The target was the bacterial UPF0235 protein A2Z48_08370: MLHVEMGTVTVRVVPRAGRTVVEAGPNGIQVRVRAAPEGGRATEEARRAIASTLGVAPSAVRLVRGATARIKVFAIDGLTADDLRVRLGGT

The starting design was an 86-residue minibinder: MRAIINMILELIENGEFEDAEIATVAAFEEMVGEIRSGDTSSDVTPEEFRRDLKKMRKLAKKKGSKKLARLIKKLIKKLDYVMALQ

A model of the two together, with the target as the first chain:
Amino acid sequence: MLHVEMGTVTVRVVPRAGRTVVEAGPNGIQVRVRAAPEGGRATEEARRAIASTLGVAPSAVRLVRGATARIKVFAIDGLTADDLRVRLGGT
Amino acid sequence: MRAIINMILELIENGEFEDAEIATVAAFEEMVGEIRSGDTSSDVTPEEFRRDLKKMRKLAKKKGSKKLARLIKKLIKKLDYVMALQ
């Protein structure tokens, strides 16, 4: 049985930022969001920013780990790990 | 993969152990997936990742998180098992 790996991305969410941006760097991916960390708003803003950056519908991006943490893991429906590496590393 | 490992080391250095745990498990799962699928396109080999896990464990012990150090020890054992199946 082949073990199929789902396309996921691990990011650090920085709330209360001056603008919303997804940044890739030598220490990983950081998502700056304007929203406060409380009430799930920072998570939702991060989710939408990731979807926009990847060129997928927001419904394709789901939080799978890190609901109460700054480090969050999102699964991306319809994209492979290779797809994610190209889209996040090429800009 | 190198980038997420750098992030994990930074988190441990800063005492952010819950965040480090989340990132470490995610990196481990990604590495296991690469090994099982035969994907060699990663910038970090399984042997390099094993060395990085050892470094993370040592740093976690130094920074006082026995819980994170024990988790990483278990991940190293699992990685060795997965690598041996190849």

The site lay across the target's strands and adjoining loops. The binder's first helix met target T10, R12, P26 and N27, its second helix met target R65 and R70, and both rested on target I71. Every structure and outcome here was computed from a model of the interface, and none was measured. Each variant was compared with the parent, the best design up to that point.

We begin with D19→H, in the binder's second helix. The aspartate formed a salt bridge with target R70, hydrogen-bonded to the backbone of R70 and I71, and lay against I71. Computed binding went down sharply, and no reliable complex emerged. A bulky, mostly neutral ring probably could not replace a compact carboxylate that paired with both arginine and backbone.

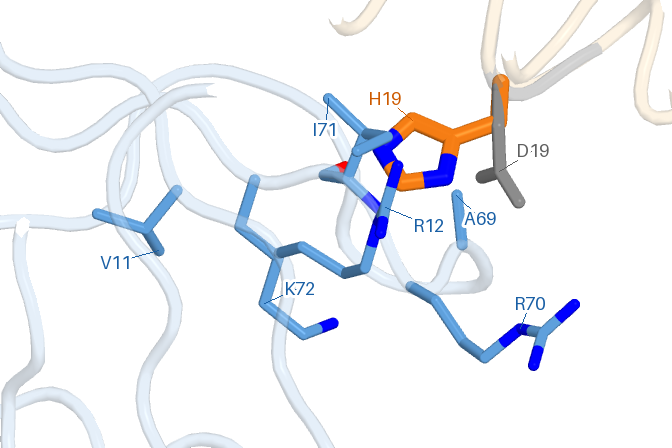
D19→H laid onto the parent's pose near target R70 and I71, with the old side chain gray, the new one orange and target residues blue. Dashes in these pictures mark polar contacts in a single prediction; the text goes by what most predictions agree on, which may be fewer bonds.

D19→E lengthened the same side chain by one carbon and kept its charge. This substitution was predicted to impair binding. Glutamate retained the backbone hydrogen bonds and packed against target A69, R70 and I71, but the salt bridge was gone. Reach apparently mattered as well as charge.

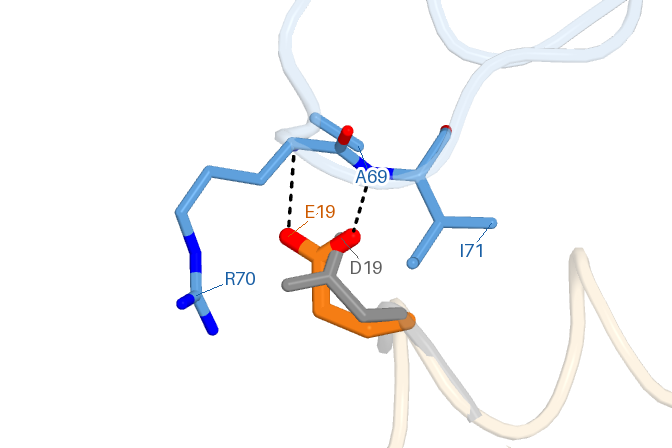
D19→E with target A69, R70 and I71.

The next variant combined E10→K and A23→I. In the first helix, E10 paired with target R12 and hydrogen-bonded to N27; in the second, A23 grazed target T10 and I71. Together the substitutions were predicted to diminish binding greatly, leaving no dependable pose. Charge repulsion or crowding could have been responsible, and this variant could not separate them.

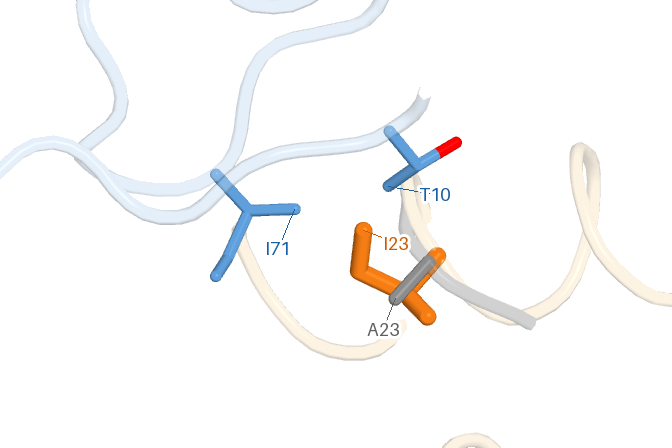
A23→I with target T10 and I71.

M7→V came with A26→T. The methionine, in the first helix, rested on target I71, while the alanine, in the second, skimmed target T10, R65 and V73. Computed binding fell steeply, and the binder could not be placed with confidence. Both new residues branch close to the backbone, which helices tolerate poorly, and valine has less reach than methionine. Either change might have done the damage.

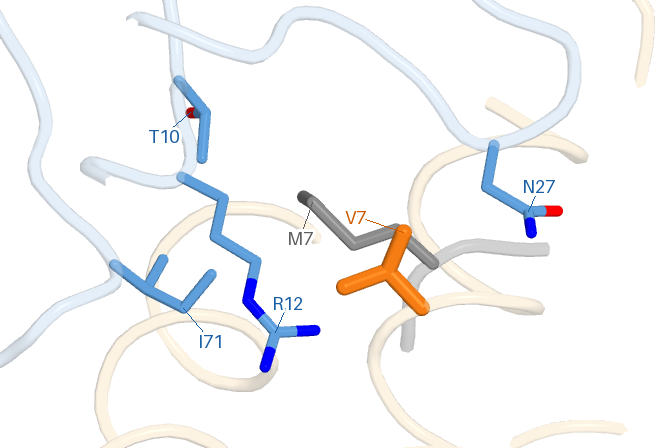
M7→V with target T10, R12, N27 and I71.

I4→L changed a first-helix residue that lay against target T10. It was predicted to improve binding, and this variant became the parent. Leucine kept the T10 contact, and binder A3 gained a backbone-to-backbone hydrogen bond with target G28. The start of the helix may have settled better against that loop.

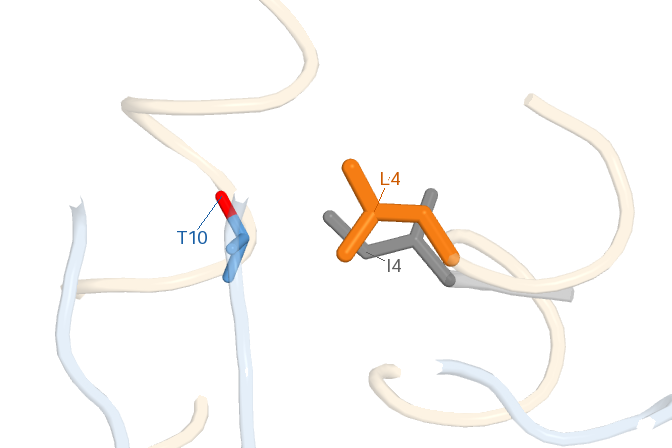
I4→L with target T10.

I22→V trimmed a second-helix side chain that packed against target R65 and I71. Computed binding went down. Valine still reached both, along with target G66, and some new packing appeared elsewhere. However, the bond to target G28 disappeared, as did polar links from binder D39 and S41 to target R85. The smaller residue may have shifted how the whole binder sat.

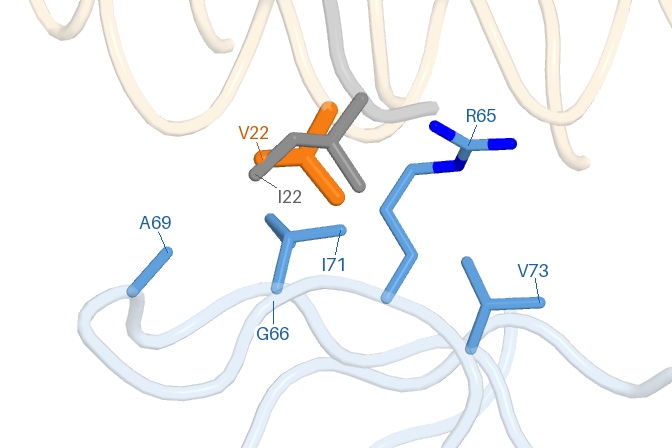
I22→V with target R65, G66, I71 and V73.

A3→F replaced the alanine that lay on target P26 and shared the backbone bond with G28. The substitution was predicted to impair binding severely. Phenylalanine touched target G25, P26 and T91, but the backbone bond was lost despite a few gains elsewhere. The ring probably prevented a close approach to the loop.

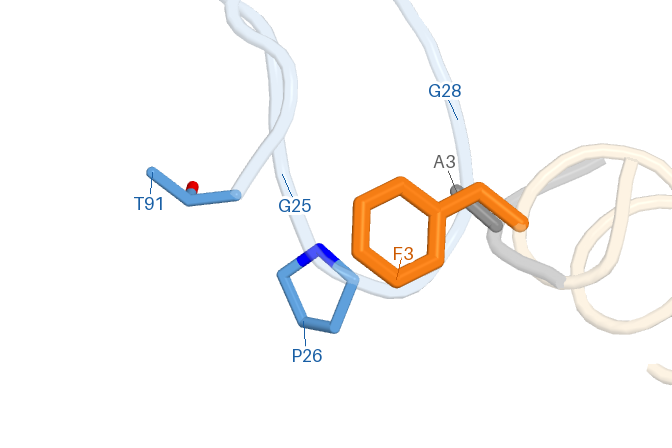
A3→F with target G25, P26, G28 and T91.

A23→Q returned, alone this time, to the alanine that only brushed target T10 and I71. Computed binding dropped a long way, with no trustworthy pose. Both larger residues tried here belonged to variants that fared badly, suggesting that alanine's light contact concealed a tight space.

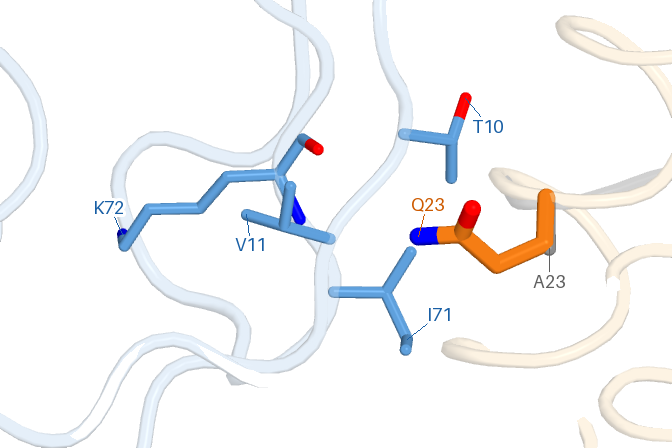
A23→Q laid onto the parent's pose near target T10 and I71.

L4→A shortened the side chain lying against target T10. This was predicted to diminish binding. Alanine made no lasting contact with the target, so the likely cost was lost packing with nothing to compensate.

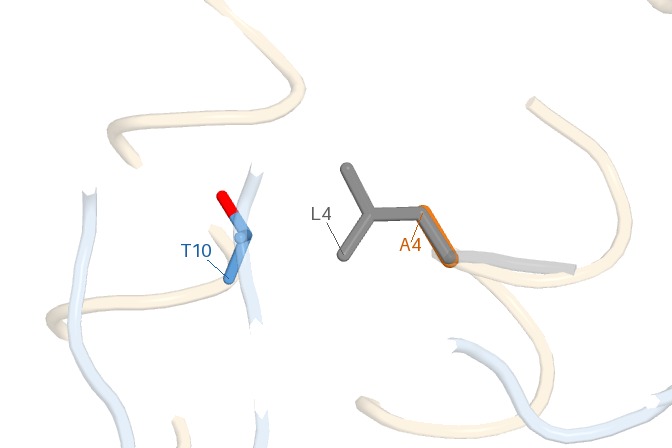
L4→A with target T10.

M7→P put proline in place of the methionine resting on target I71. Computed binding went far down, and the model found no convincing complex. Proline lacks the backbone hydrogen that a helix needs, so it may have distorted the first helix as well as removing methionine's reach.

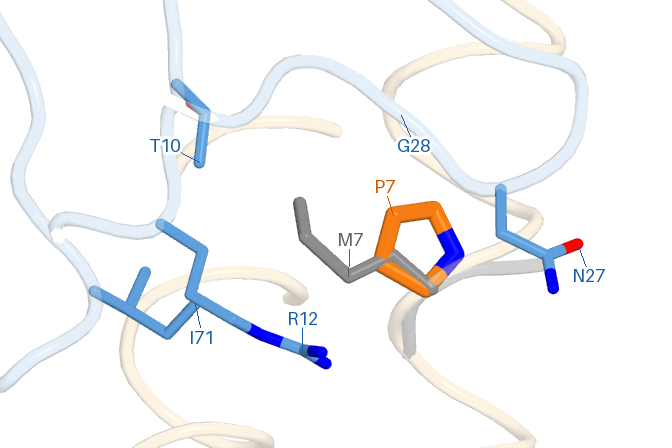
M7→P laid onto the parent's pose near target T10, R12 and I71.

I22→K introduced a charge where isoleucine packed against target R65 and I71. It was predicted to impair binding heavily, and no reliable pose remained. Lysine would have brought a positive charge close to an arginine while giving up branched hydrophobic packing. With the valine result, this suggested a spot suited to isoleucine's size and character.

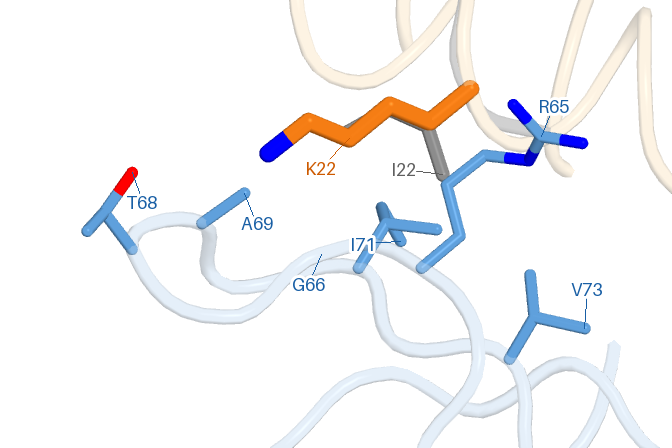
I22→K laid onto the parent's pose near target R65 and I71.

E10→R reversed the charge of the glutamate paired with target R12. Computed binding stayed about level, and the parent was kept. Arginine lay against target N27, while binder E16 picked up a salt bridge to R12, perhaps making up the loss. This tolerance hinted that A23→I had been the more harmful half of the earlier pair.

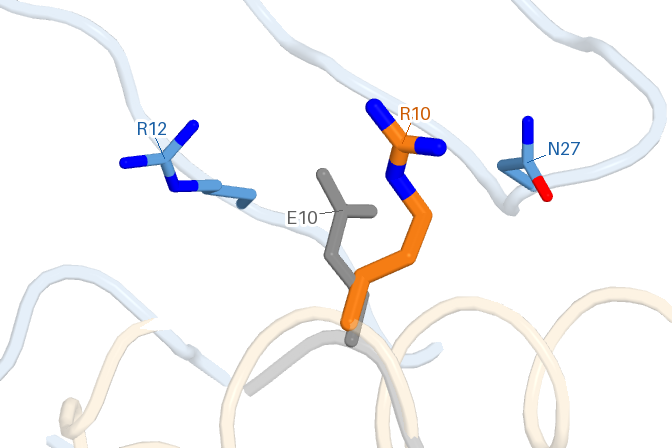
E10→R with target R12 and N27.

L11→Y placed an aromatic ring in the first helix, where leucine sat against target I71. The variant was predicted to diminish binding drastically and had no dependable pose. Tyrosine was probably too large or too rigid for the space.

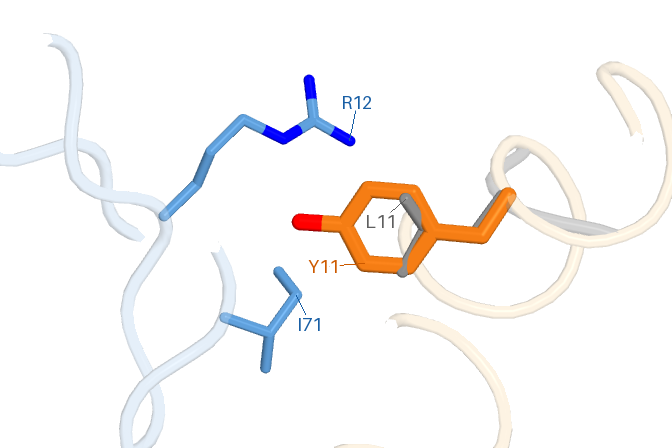
L11→Y laid onto the parent's pose near target R12 and I71.

L11→W replaced the same leucine and came with S42→K, at a binder loop serine with no persistent target contact. Computed binding plunged, again without a credible complex. Crowding by tryptophan would agree with the tyrosine result, although a contribution from the lysine could not be excluded.

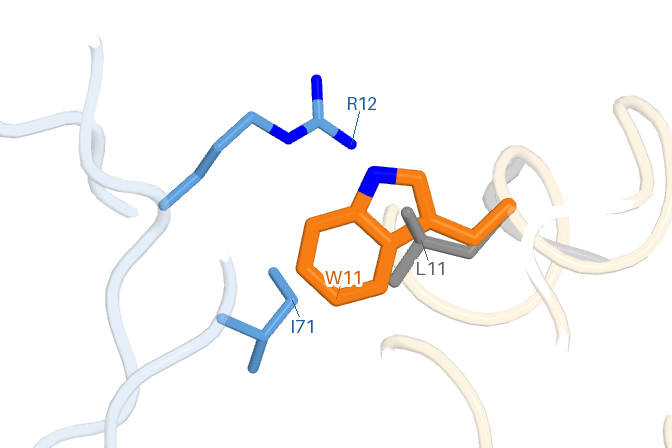
L11→W laid onto the parent's pose near target R12 and I71.

L4→D was paired with E30→Q. The leucine packed against target T10, and the glutamate, in the second helix, had no regular partner on the target. The pair was predicted to boost binding and became the new parent. D4 only grazed T10, Q30 lightly touched target T8 and A81, and binder M7 now packed against T10. Methionine may have taken over leucine's role, or removing the charge at position 30 may have helped. Neither substitution could be credited alone, but a hydrophobic residue at position 4 was evidently not essential.

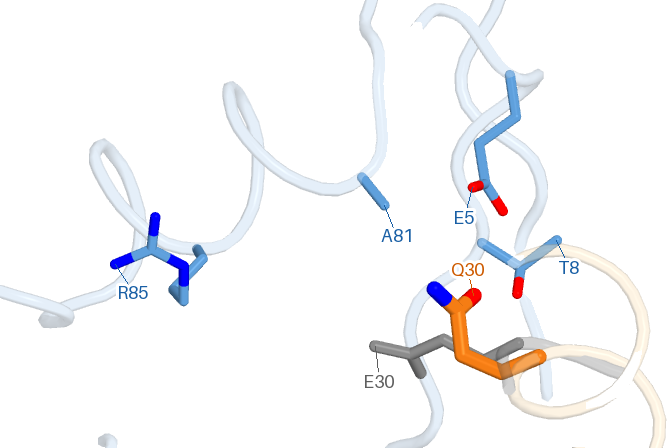
E30→Q with target E5, T8, A81 and R85.

S37→A removed a second-helix hydroxyl from a residue that just reached target E5. Computed binding was essentially unchanged, so the parent stayed. Alanine made no consistent contact, suggesting that the serine had contributed little.

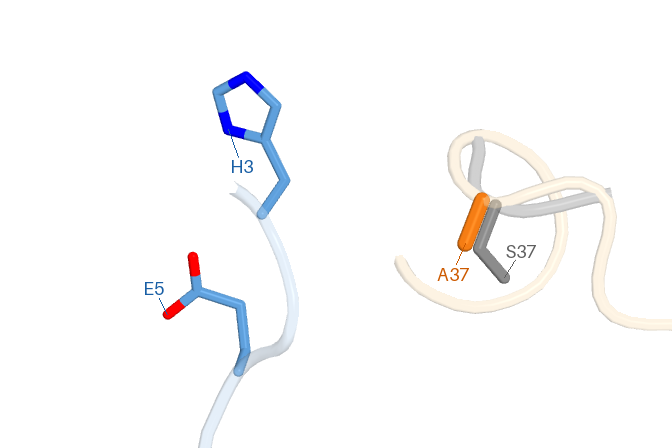
S37→A with target H3 and E5.

A26→Y and Q30→F added two rings to the second helix. The alanine sat on target V73, and the glutamine brushed target T8 and A81. Computed binding went down markedly, and the binder adopted a different pose. Y26 lay against target T10, V11, R12, G28 and I71 and hydrogen-bonded to the backbone of I29, while F30 met target R12, R70 and I71. One or both rings probably did not fit the original arrangement, and the new contacts did not make up for leaving it.

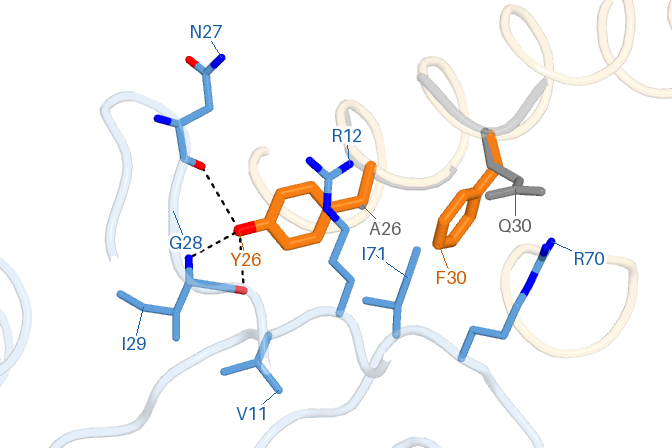
A26→Y and Q30→F, with the parent laid onto the variant's pose near target R12, R70 and I71.

A3→Q lengthened the residue resting on target P26. It was predicted to impair binding. Glutamine packed against target G25 and P26 and hydrogen-bonded to the G25 backbone, so the contacts alone did not explain the decline. As with phenylalanine, extra bulk seemed unwelcome here.

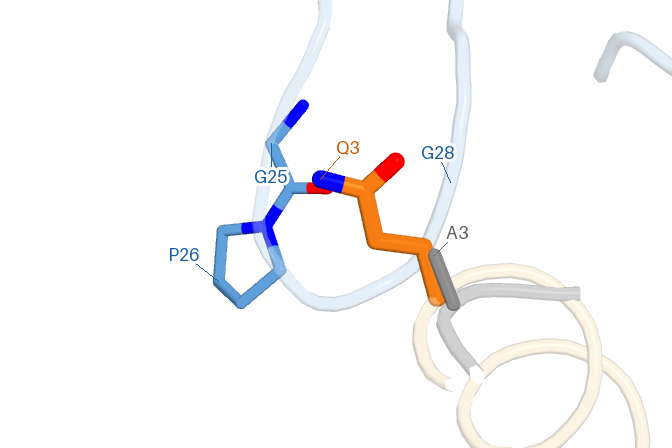
A3→Q with target G25, P26 and G28.

K74→R exchanged positive residues in the binder's fourth helix, where lysine had no stable target contact. Computed binding hardly moved, and the parent was retained. Arginine made no lasting contact either, as expected away from the interface.

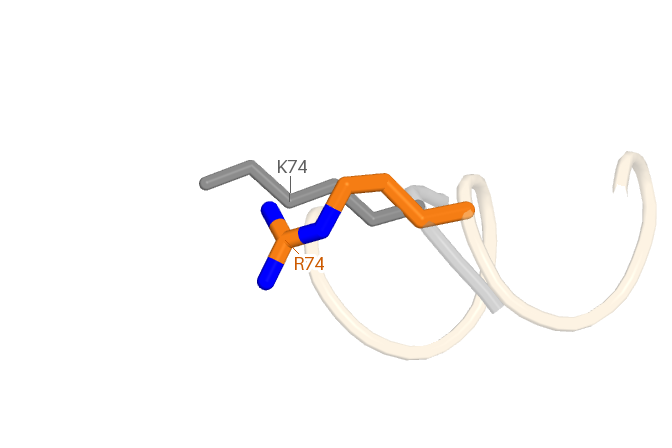
K74→R, with no target residue close enough to be drawn.

The best design overall carried I4→D, reached by way of leucine, and E30→Q. It had a confidently modelled interface and was predicted to improve binding greatly over the start.

Its sequence was: MRADINMILELIENGEFEDAEIATVAAFEQMVGEIRSGDTSSDVTPEEFRRDLKKMRKLAKKKGSKKLARLIKKLIKKLDYVMALQ

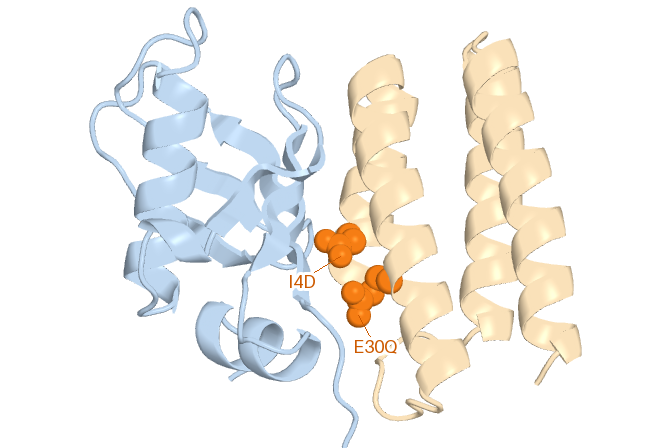
The final complex, with the target pale blue, the binder pale orange and side chains that differ from the start as orange spheres.

For this target, the predictions favored aliphatic side chains gathered around target I71: binder M7, which also covered target T10, together with L11 and I22. Beside them, they favored a short acid at binder position 19, engaging both the charge and the backbone of target R70. Binder E16 added a second salt bridge to R70 and N6 bonded to the backbone of target P26, though neither was varied.

Alanine was favored at binder positions 3 and 23, and probably at 26, which was changed only in pairs. Aspartate at 4 and glutamine at 30 were favored together, while positions 10, 37 and 74 tolerated the single substitutions tried. The predictions argued against bulk at those alanines, aromatic rings at 11, proline at 7, a smaller or positive residue at 22, and even a modest lengthening of D19.